# Reviewing a nanobody against Halomonas peptidase S1

The target is a peptidase S1 from Halomonas, possibly a single domain of it: MVAIQGKQGRHAWMGALVGAGLMLVGVSGAQANDLNWQATPTYGSVSLSSGFMPDPHQVSLSAGGSTQVTSSLGSGCAGYVHGGAPDVDLYYDAGSLPLHIYVESQTDTTLVINAPDGRWYCNDDAIGLDPMVSFPKAQSGMYNIWVGVWGSSDLRSATLNFTEITPR

The starting binder is a 116-residue nanobody (VHH): EVKLVESGGGLVQPGGSLRLSCAASGSNVDFFVMGWYRQTPGKQRDLVADIFDSGSTNYGDSVKGRFTISRDNTKNTVYLQMNSLKPEDTAVYYCYGISDDDEPYWGQGTQVTVSS

This is the structural model for those sequences.
Amino acid sequence: MVAIQGKQGRHAWMGALVGAGLMLVGVSGAQANDLNWQATPTYGSVSLSSGFMPDPHQVSLSAGGSTQVTSSLGSGCAGYVHGGAPDVDLYYDAGSLPLHIYVESQTDTTLVINAPDGRWYCNDDAIGLDPMVSFPKAQSGMYNIWVGVWGSSDLRSATLNFTEITPR
Amino acid sequence: EVKLVESGGGLVQPGGSLRLSCAASGSNVDFFVMGWYRQTPGKQRDLVADIFDSGSTNYGDSVKGRFTISRDNTKNTVYLQMNSLKPEDTAVYYCYGISDDDEPYWGQGTQVTVSS
Repeated sequence: MVAIQGKQGRHAWMGALVGAGLMLVGVSGAQANDLNWQATPTYGSVSLSSGFMPDPHQVSLSAGGSTQVTSSLGSGCAGYVHGGAPDVDLYYDAGSLPLHIYVESQTDTTLVINAPDGRWYCNDDAIGLDPMVSFPKAQSGMYNIWVGVWGSSDLRSATLNFTEITPR
Repeated sequence: EVKLVESGGGLVQPGGSLRLSCAASGSNVDFFVMGWYRQTPGKQRDLVADIFDSGSTNYGDSVKGRFTISRDNTKNTVYLQMNSLKPEDTAVYYCYGISDDDEPYWGQGTQVTVSS
């Protein structure tokens, strides 16, 4: 009974792997979370200068996707996002005020941000609070933003907020 | 249709200089910001520099003091003067611009290689 030729191929790989290393050759092409920051953001770009109005600036979106984000990307990074493109790109011309980026949703969402310094800033809100990332001395530049769903690849409604004042 | 076209990349020895240029084809787009990111295979993207229409500039920590960004708004062109180049500056340099209408534009990238 060899109707499972695909499975036999996998067993041969497992037998040859002797270690996850060999079996993961095809999977090892997935670097630390394949998040495509260059793609056109799914929900658009936002250009803001310090002192912007209205504050908060809000973007409605569907959080989630099929790409799992893990702490290998950075501290607090979690959830399922759409790795093929950012949800939103922010182009921020900073002043002296802090910048806060936060998500409001009926579900447990996560926030994954690549900031102008190239570093990843994340909040998984595992305790059920709305995730927020704060930049007390925000840099001017491009912020690539993904809003994820914790624990599943389901899509959930959310509102992404940008504010320079104390978040509600 | 507006395209960003990079030029000035190439091979240079350590301590050398290059000047990158990025020009928008199409005369009807005003850019809120123009600038450069770079990426080496297997590494995260790295801000090189950008310049806003306000004149505000932002530089990556690793290039501050060595690289200078400028723009000519009348030509929709951004320039990156790269001095004191190091092997770690080897990367693909991507030009980008964001229009006043929040439309993103990316170049295809230009290779800079710093090798002795």

The site spans the target's strand residues S45 to S47, Y91 to D93, N114 and G141 to N144, along with loop residues W37, P116 and S140. The binder's CDRs gather around target S47, Y91, D93 and S140, while its framework lies against target W37 and M142. Numbering is sequential along each chain, with no antibody scheme applied.

Every structure here, and every gain, loss or tie in binding, is a computational estimate rather than a measurement. Each round changes the best design so far and is judged against it.

## Round 1: S56Q, Y96Q and D102E

Binder S56 hydrogen-bonds to target D93, Y96 rests on target Y91, and D102 lies against target S45 and V46 while hydrogen-bonding to S47. The triply changed form is predicted to grip the target less tightly. No reliable pose emerges, so the loss cannot be traced to any one change.

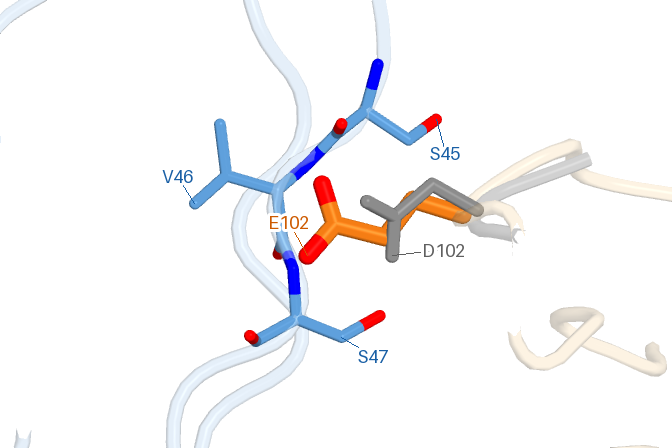
D102E near target S45, V46 and S47, with the variant overlaid on the earlier pose (old side chain gray, new orange, target blue). Dashes in these pictures mark polar contacts in a single prediction; some don't hold up in repeat predictions, and the text doesn't count them.

## Round 2: S99T

Binder S99, in CDR3, only grazes target S47. Set against the best design so far, the variant is predicted to bind about the same, and it is not kept. The pose shifts and binder Q44 meets target G118, but T99 makes no lasting contact, suggesting that its extra methyl has little to do.

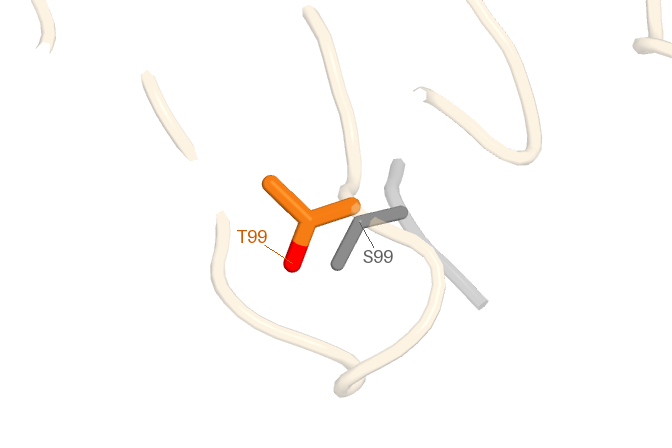
S99T, with no target residue close enough to draw.

## Round 3: N58V

Binder N58, in CDR2, sits against target S140 and hydrogen-bonds to its backbone. Bearing N58V, the binder is predicted to bind more strongly, and the change is kept. V58 still touches S140 without the hydrogen bond, while binder L47 leaves target P116. A compact nonpolar group may suit this loop because it costs less than an amide to strip of water.

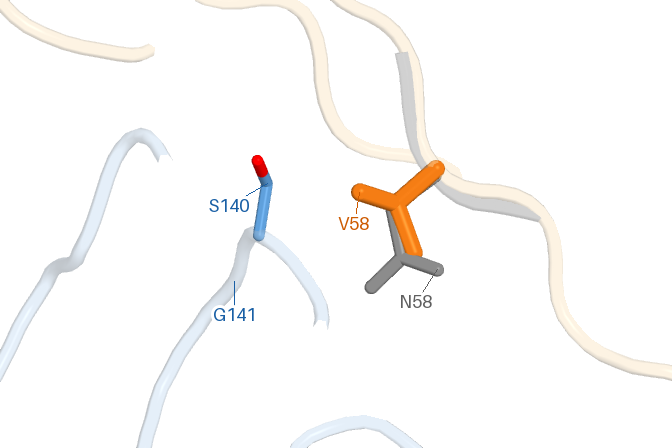
N58V near target S140 and G141, with the old binder overlaid on the variant's pose.

## Round 4: D102N

Binder D102 contacts target S45 and V46 and hydrogen-bonds to the side chain and backbone of S47. Per the model, D102N probably lowers affinity. N102 retains those bonds and loses only the V46 contact. The charged carboxylate may be the stronger hydrogen-bond acceptor, though the contacts alone do not settle this.

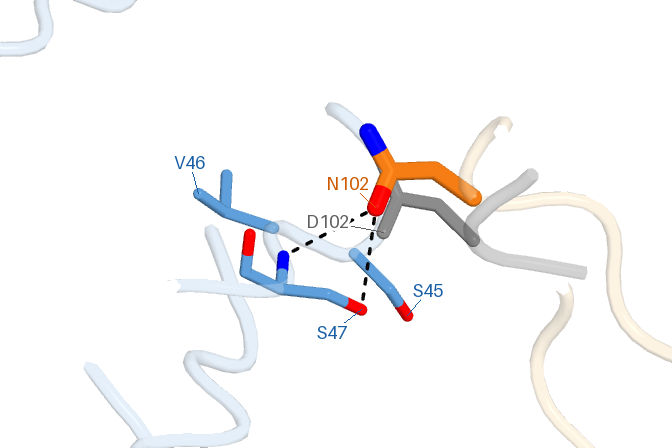
D102N near target S45, V46 and S47.

## Round 5: F32L and I98N

Binder F32, in CDR1, spans target S47, L48, Y91 and D93, and I98 leans on target Y91. The variant is predicted to bind less strongly. In a shifted pose, L32 reaches only S47. N98 stays on Y91 and hydrogen-bonds to S47, while binder D102 loses its bond to that serine's side chain. Either the smaller surface at 32 or the new polarity at 98 could be responsible.

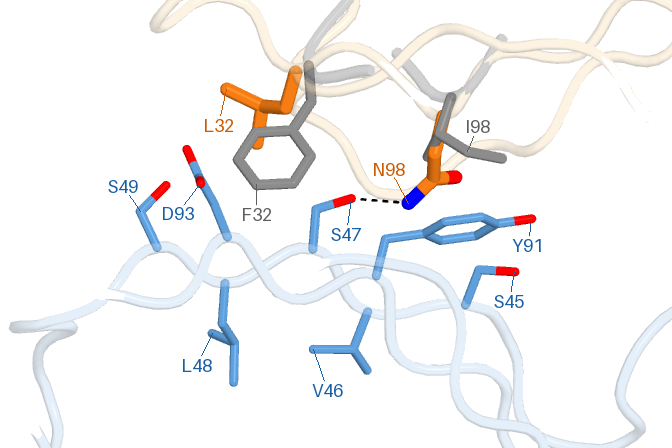
F32L and I98N near target S45 to S49, Y91 and D93.

## Round 6: D50Y and V58Q

Binder D50 brushes target G141, and V58 sits on target S140. As a result of these changes, much predicted affinity is lost. Y50 presses on target G141 and M142, Q58 reaches Q139 as well as S140, and the pose moves. The larger side chains may displace the binder even as they add contacts.

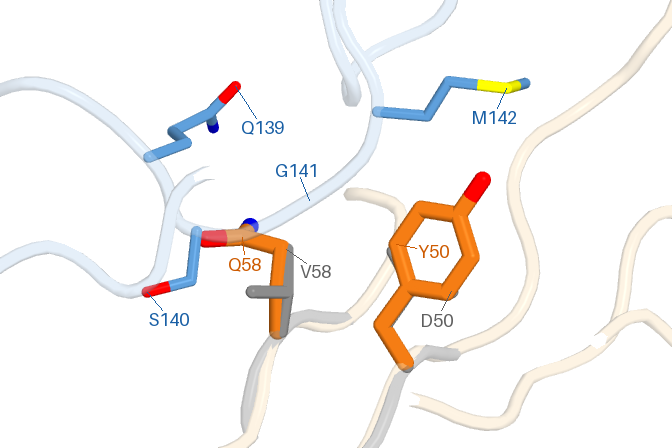
D50Y and V58Q near target Q139 to M142, with the old binder overlaid on the variant's pose.

## Round 7: I98V

Binder I98 lies against target Y91. The I98V form is predicted to grip the target more tightly and carries forward. V98 still touches Y91. Binder Y37 gains a hydrogen bond to the backbone of target M142 and binder R45 settles against that methionine, while D102 slips off target V46. Removing one carbon may let the framework sit closer.

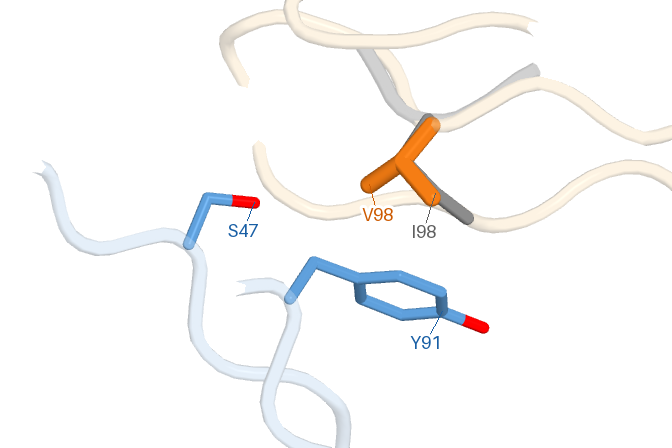
I98V near target S47 and Y91.

## Round 8: S56T and P104A

Binder S56 now barely reaches target D93, and P104 skims target S45 and Y91. Compared with the best design so far, the variant is predicted to bind tighter, so both changes stay. T56 remains marginal, whereas A104 nestles against Y91. Freeing CDR3 from the proline ring may help, but neither change is tested alone.

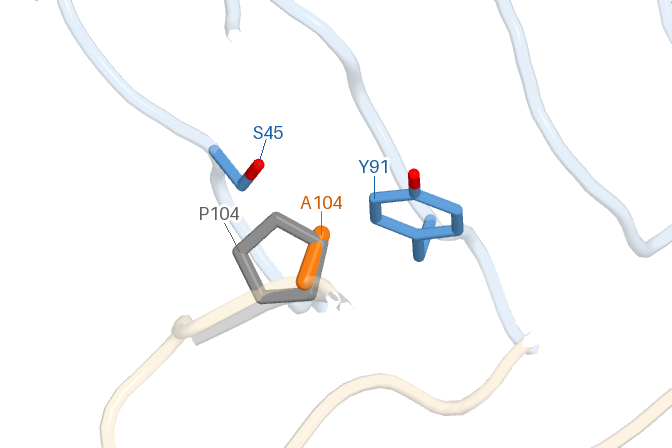
P104A near target S45 and Y91.

## Round 9: D50E

Binder D50 lightly touches target S140 and G141. With D50E, the binder is expected to bind far less strongly. E50 adds only a faint contact with target M142, which hardly explains the drop. A longer acid may push its charge into a cramped spot with no partner.

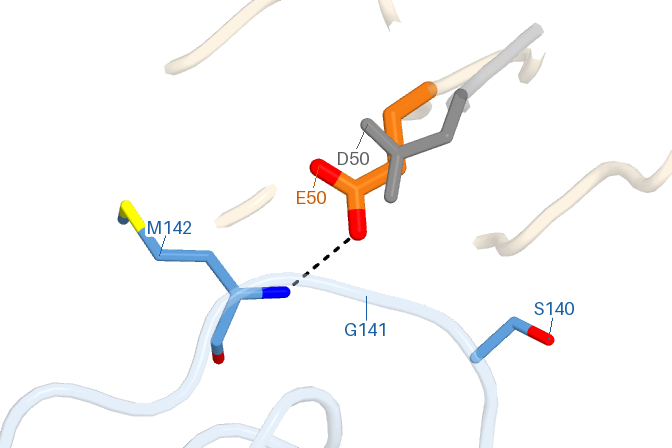
D50E near target S140, G141 and M142.

## Round 10: F32L

Binder F32 rests on target S47 and Y91. The model indicates that F32L alone sharply lowers affinity. There is no dependable pose to inspect. In keeping with round 5, leucine seems a poor substitute for a broad, flat ring beside target Y91.

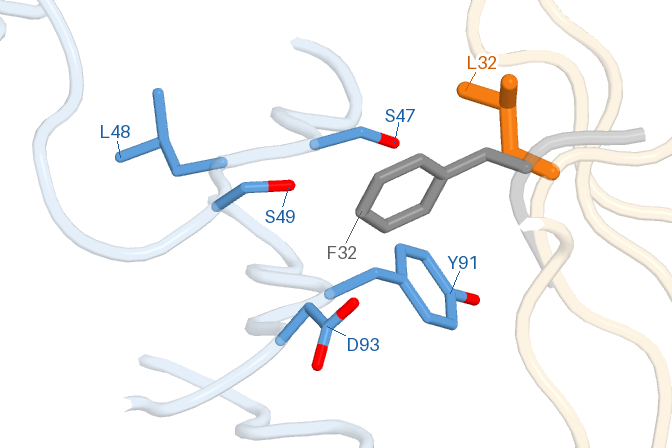
F32L near target S47 to S49, Y91 and D93.

## Round 11: V29S, T57I and S99T

Binder V29 and T57 make no steady target contact, and S99 grazes target S47. The variant is predicted to bind more strongly, and all three changes are kept. The new residues are just as peripheral, but binder Q39 gains contact with target W37, R45 meets target N114, and T56 hydrogen-bonds to target D93. The effect looks indirect, perhaps through loop shape. S99T was neutral on an earlier design, and its share here is unknown.

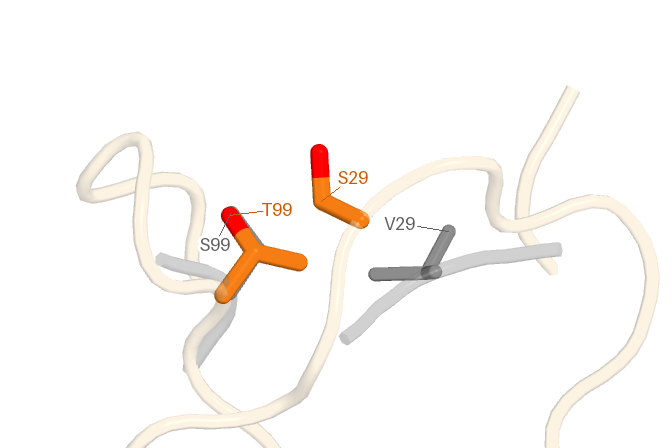
S99T and V29S, with no target residue close enough to draw.

## Round 12: F32V and D102Y

Binder F32 covers target S47, L48 and Y91, while D102 lies along target S45 and V46 and bonds to S47. With this pair, a large amount of predicted affinity is lost. No credible pose forms, plausibly because both the ring and the carboxylate flanking target S47 are gone.

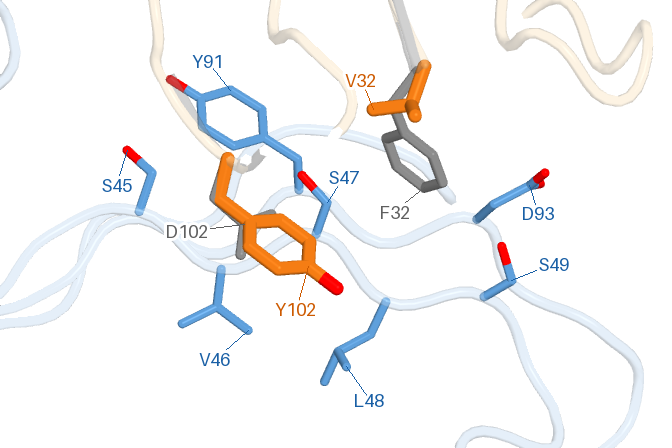
D102Y and F32V near target S45 to S49, Y91 and D93, with the variant overlaid on the earlier pose.

## Round 13: F32D, S54A and D102K

Binder F32 and D102 again flank target S47, and S54 hydrogen-bonds to target D93. This form is predicted to grip the target far less tightly. Its pose is too uncertain to read. Charging a nonpolar position, deleting a hydroxyl and reversing a charge could each contribute.

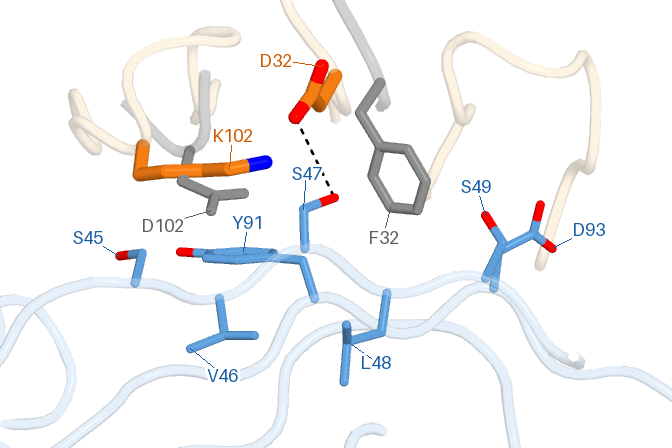
D102K and F32D near target S45 to S49, Y91 and D93.

## Round 14: V33Y and S54M

Binder V33 touches target Y91, and S54 bonds to target D93. Next to the best design so far, the variant is predicted to bind much more weakly. Y33 extends from Y91 to target G141 and bonds to the M142 backbone, but M54 has no hydroxyl for D93 and scarcely touches it. The framework gains contacts at target W37 and Q38 while losing others at W37, N114 and W120. The missing hydroxyl, the added bulk or both may be the cause.

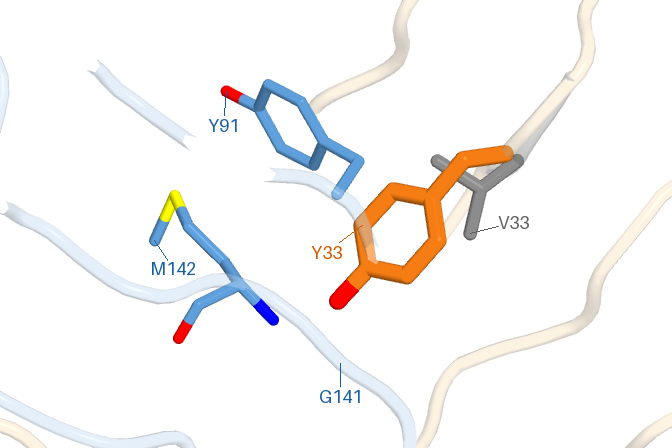
V33Y near target Y91, G141 and M142, with the old binder overlaid on the variant's pose.

## Round 15: F52L

Binder F52, in CDR2, lies across target Y92, D93 and S140. Carrying F52L, the binder is predicted to bind far less strongly. Of these, L52 keeps only D93, and binder R45 stops leaning on target N114. The ring appears necessary to bridge the target's strand and its neighboring loop.

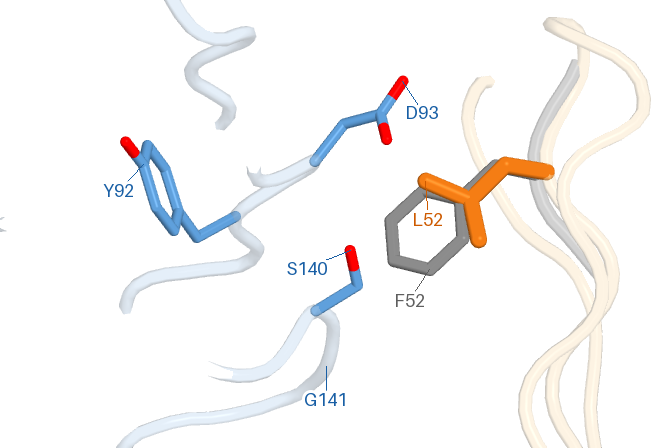
F52L near target Y92, D93, S140 and G141.

## Round 16: D50N and F52L

Binder D50 brushes target G141, and F52 bridges target Y92, D93 and S140. Per the model, the pair probably lowers affinity a great deal. N50 makes only glancing contacts, L52 misses Y92, framework contacts reshuffle, and binder T56 loses its bond to D93. F52L could account for the loss alone, so the effect of D50N remains unclear.

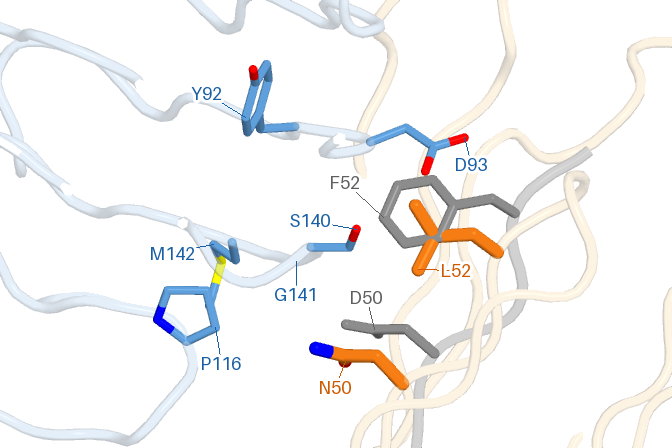
F52L and D50N near target Y92, D93, P116 and S140 to M142.

## Round 17: V58N, V98F and A104P

Binder V58 sits on target Q139 and S140, while V98 and A104 both meet target Y91. The variant is expected to bind much less strongly. N58 regains its bond to the S140 backbone, F98 spreads over target S45 to S47 and Y91, and P104 makes only light contact. Framework contacts with target W37, N114 and W120 are lost. The large ring may prop the binder away, though the two reversions could also contribute.

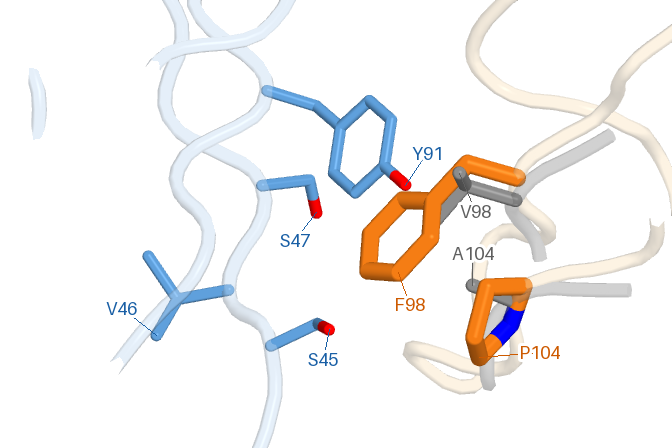
V98F and A104P near target S45 to S47 and Y91.

## Round 18: F52R, S54M and Y96W

Binder F52 lies on target Y92, D93 and S140, S54 bonds to target D93, and Y96 rests on target Y91. Following these changes, computed affinity falls steeply. No trustworthy pose remains. Any attraction between R52 and target D93 seems insufficient to offset the lost ring, the lost hydroxyl or the bulkier W96.

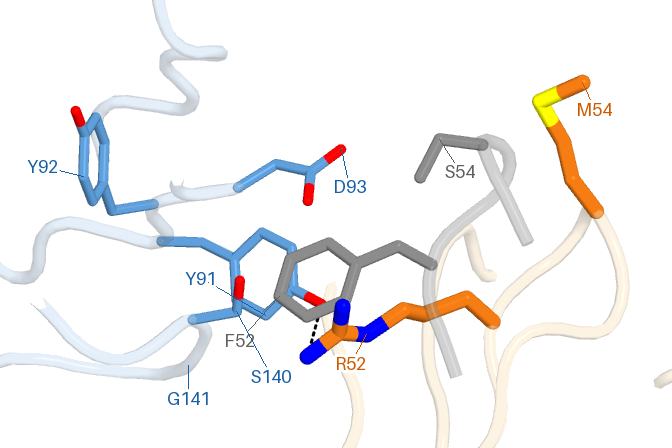
F52R and S54M near target Y91 to D93, S140 and G141.

## The final design

The best design overall comes from round 11: EVKLVESGGGLVQPGGSLRLSCAASGSNSDFFVMGWYRQTPGKQRDLVADIFDSGTIVYGDSVKGRFTISRDNTKNTVYLQMNSLKPEDTAVYYCYGVTDDDEAYWGQGTQVTVSS

It carries V29S, S56T, T57I, N58V, I98V, S99T and P104A. It is predicted to bind far more strongly than the start, with a confidently modelled interface.

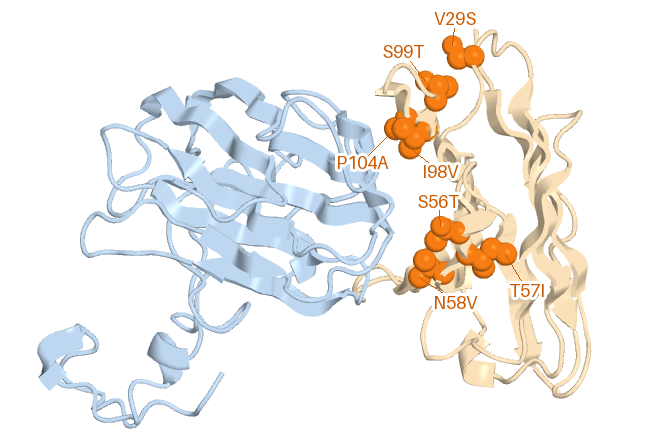
The final complex, target pale blue and binder pale orange, with side chains that differ from the start as orange spheres.

## What this target wants

The predictions favor surrounding target Y91 with binder F32, V33, Y96, V98 and A104, and bridging target Y92, D93 and S140 with F52. Phenylalanine at 32 and 52 has the clearest support, since leucine at either brings a large predicted loss. Compact valines suit binder positions 58 and 98.

Among polar contacts, the models favor binder D102 against target S47 and retain the hydroxyls of S54 and T56 against target D93. Binder D53 sits near that same acid, a possible repulsion left untested. The framework also carries the interface: Y37, Q39 and W106 cover target W37 and M142, and R45 hydrogen-bonds to target N114, A115, M142 and N144. None of these framework residues is varied.

The predictions argue against lengthening binder D50, neutralizing D102 or replacing either phenylalanine. Bulky residues at 33, 50 and 98 add contacts, yet appear only in combinations predicted to bind far more weakly. What the models favor is small adjustments around intact aromatic and hydrogen-bonding anchors.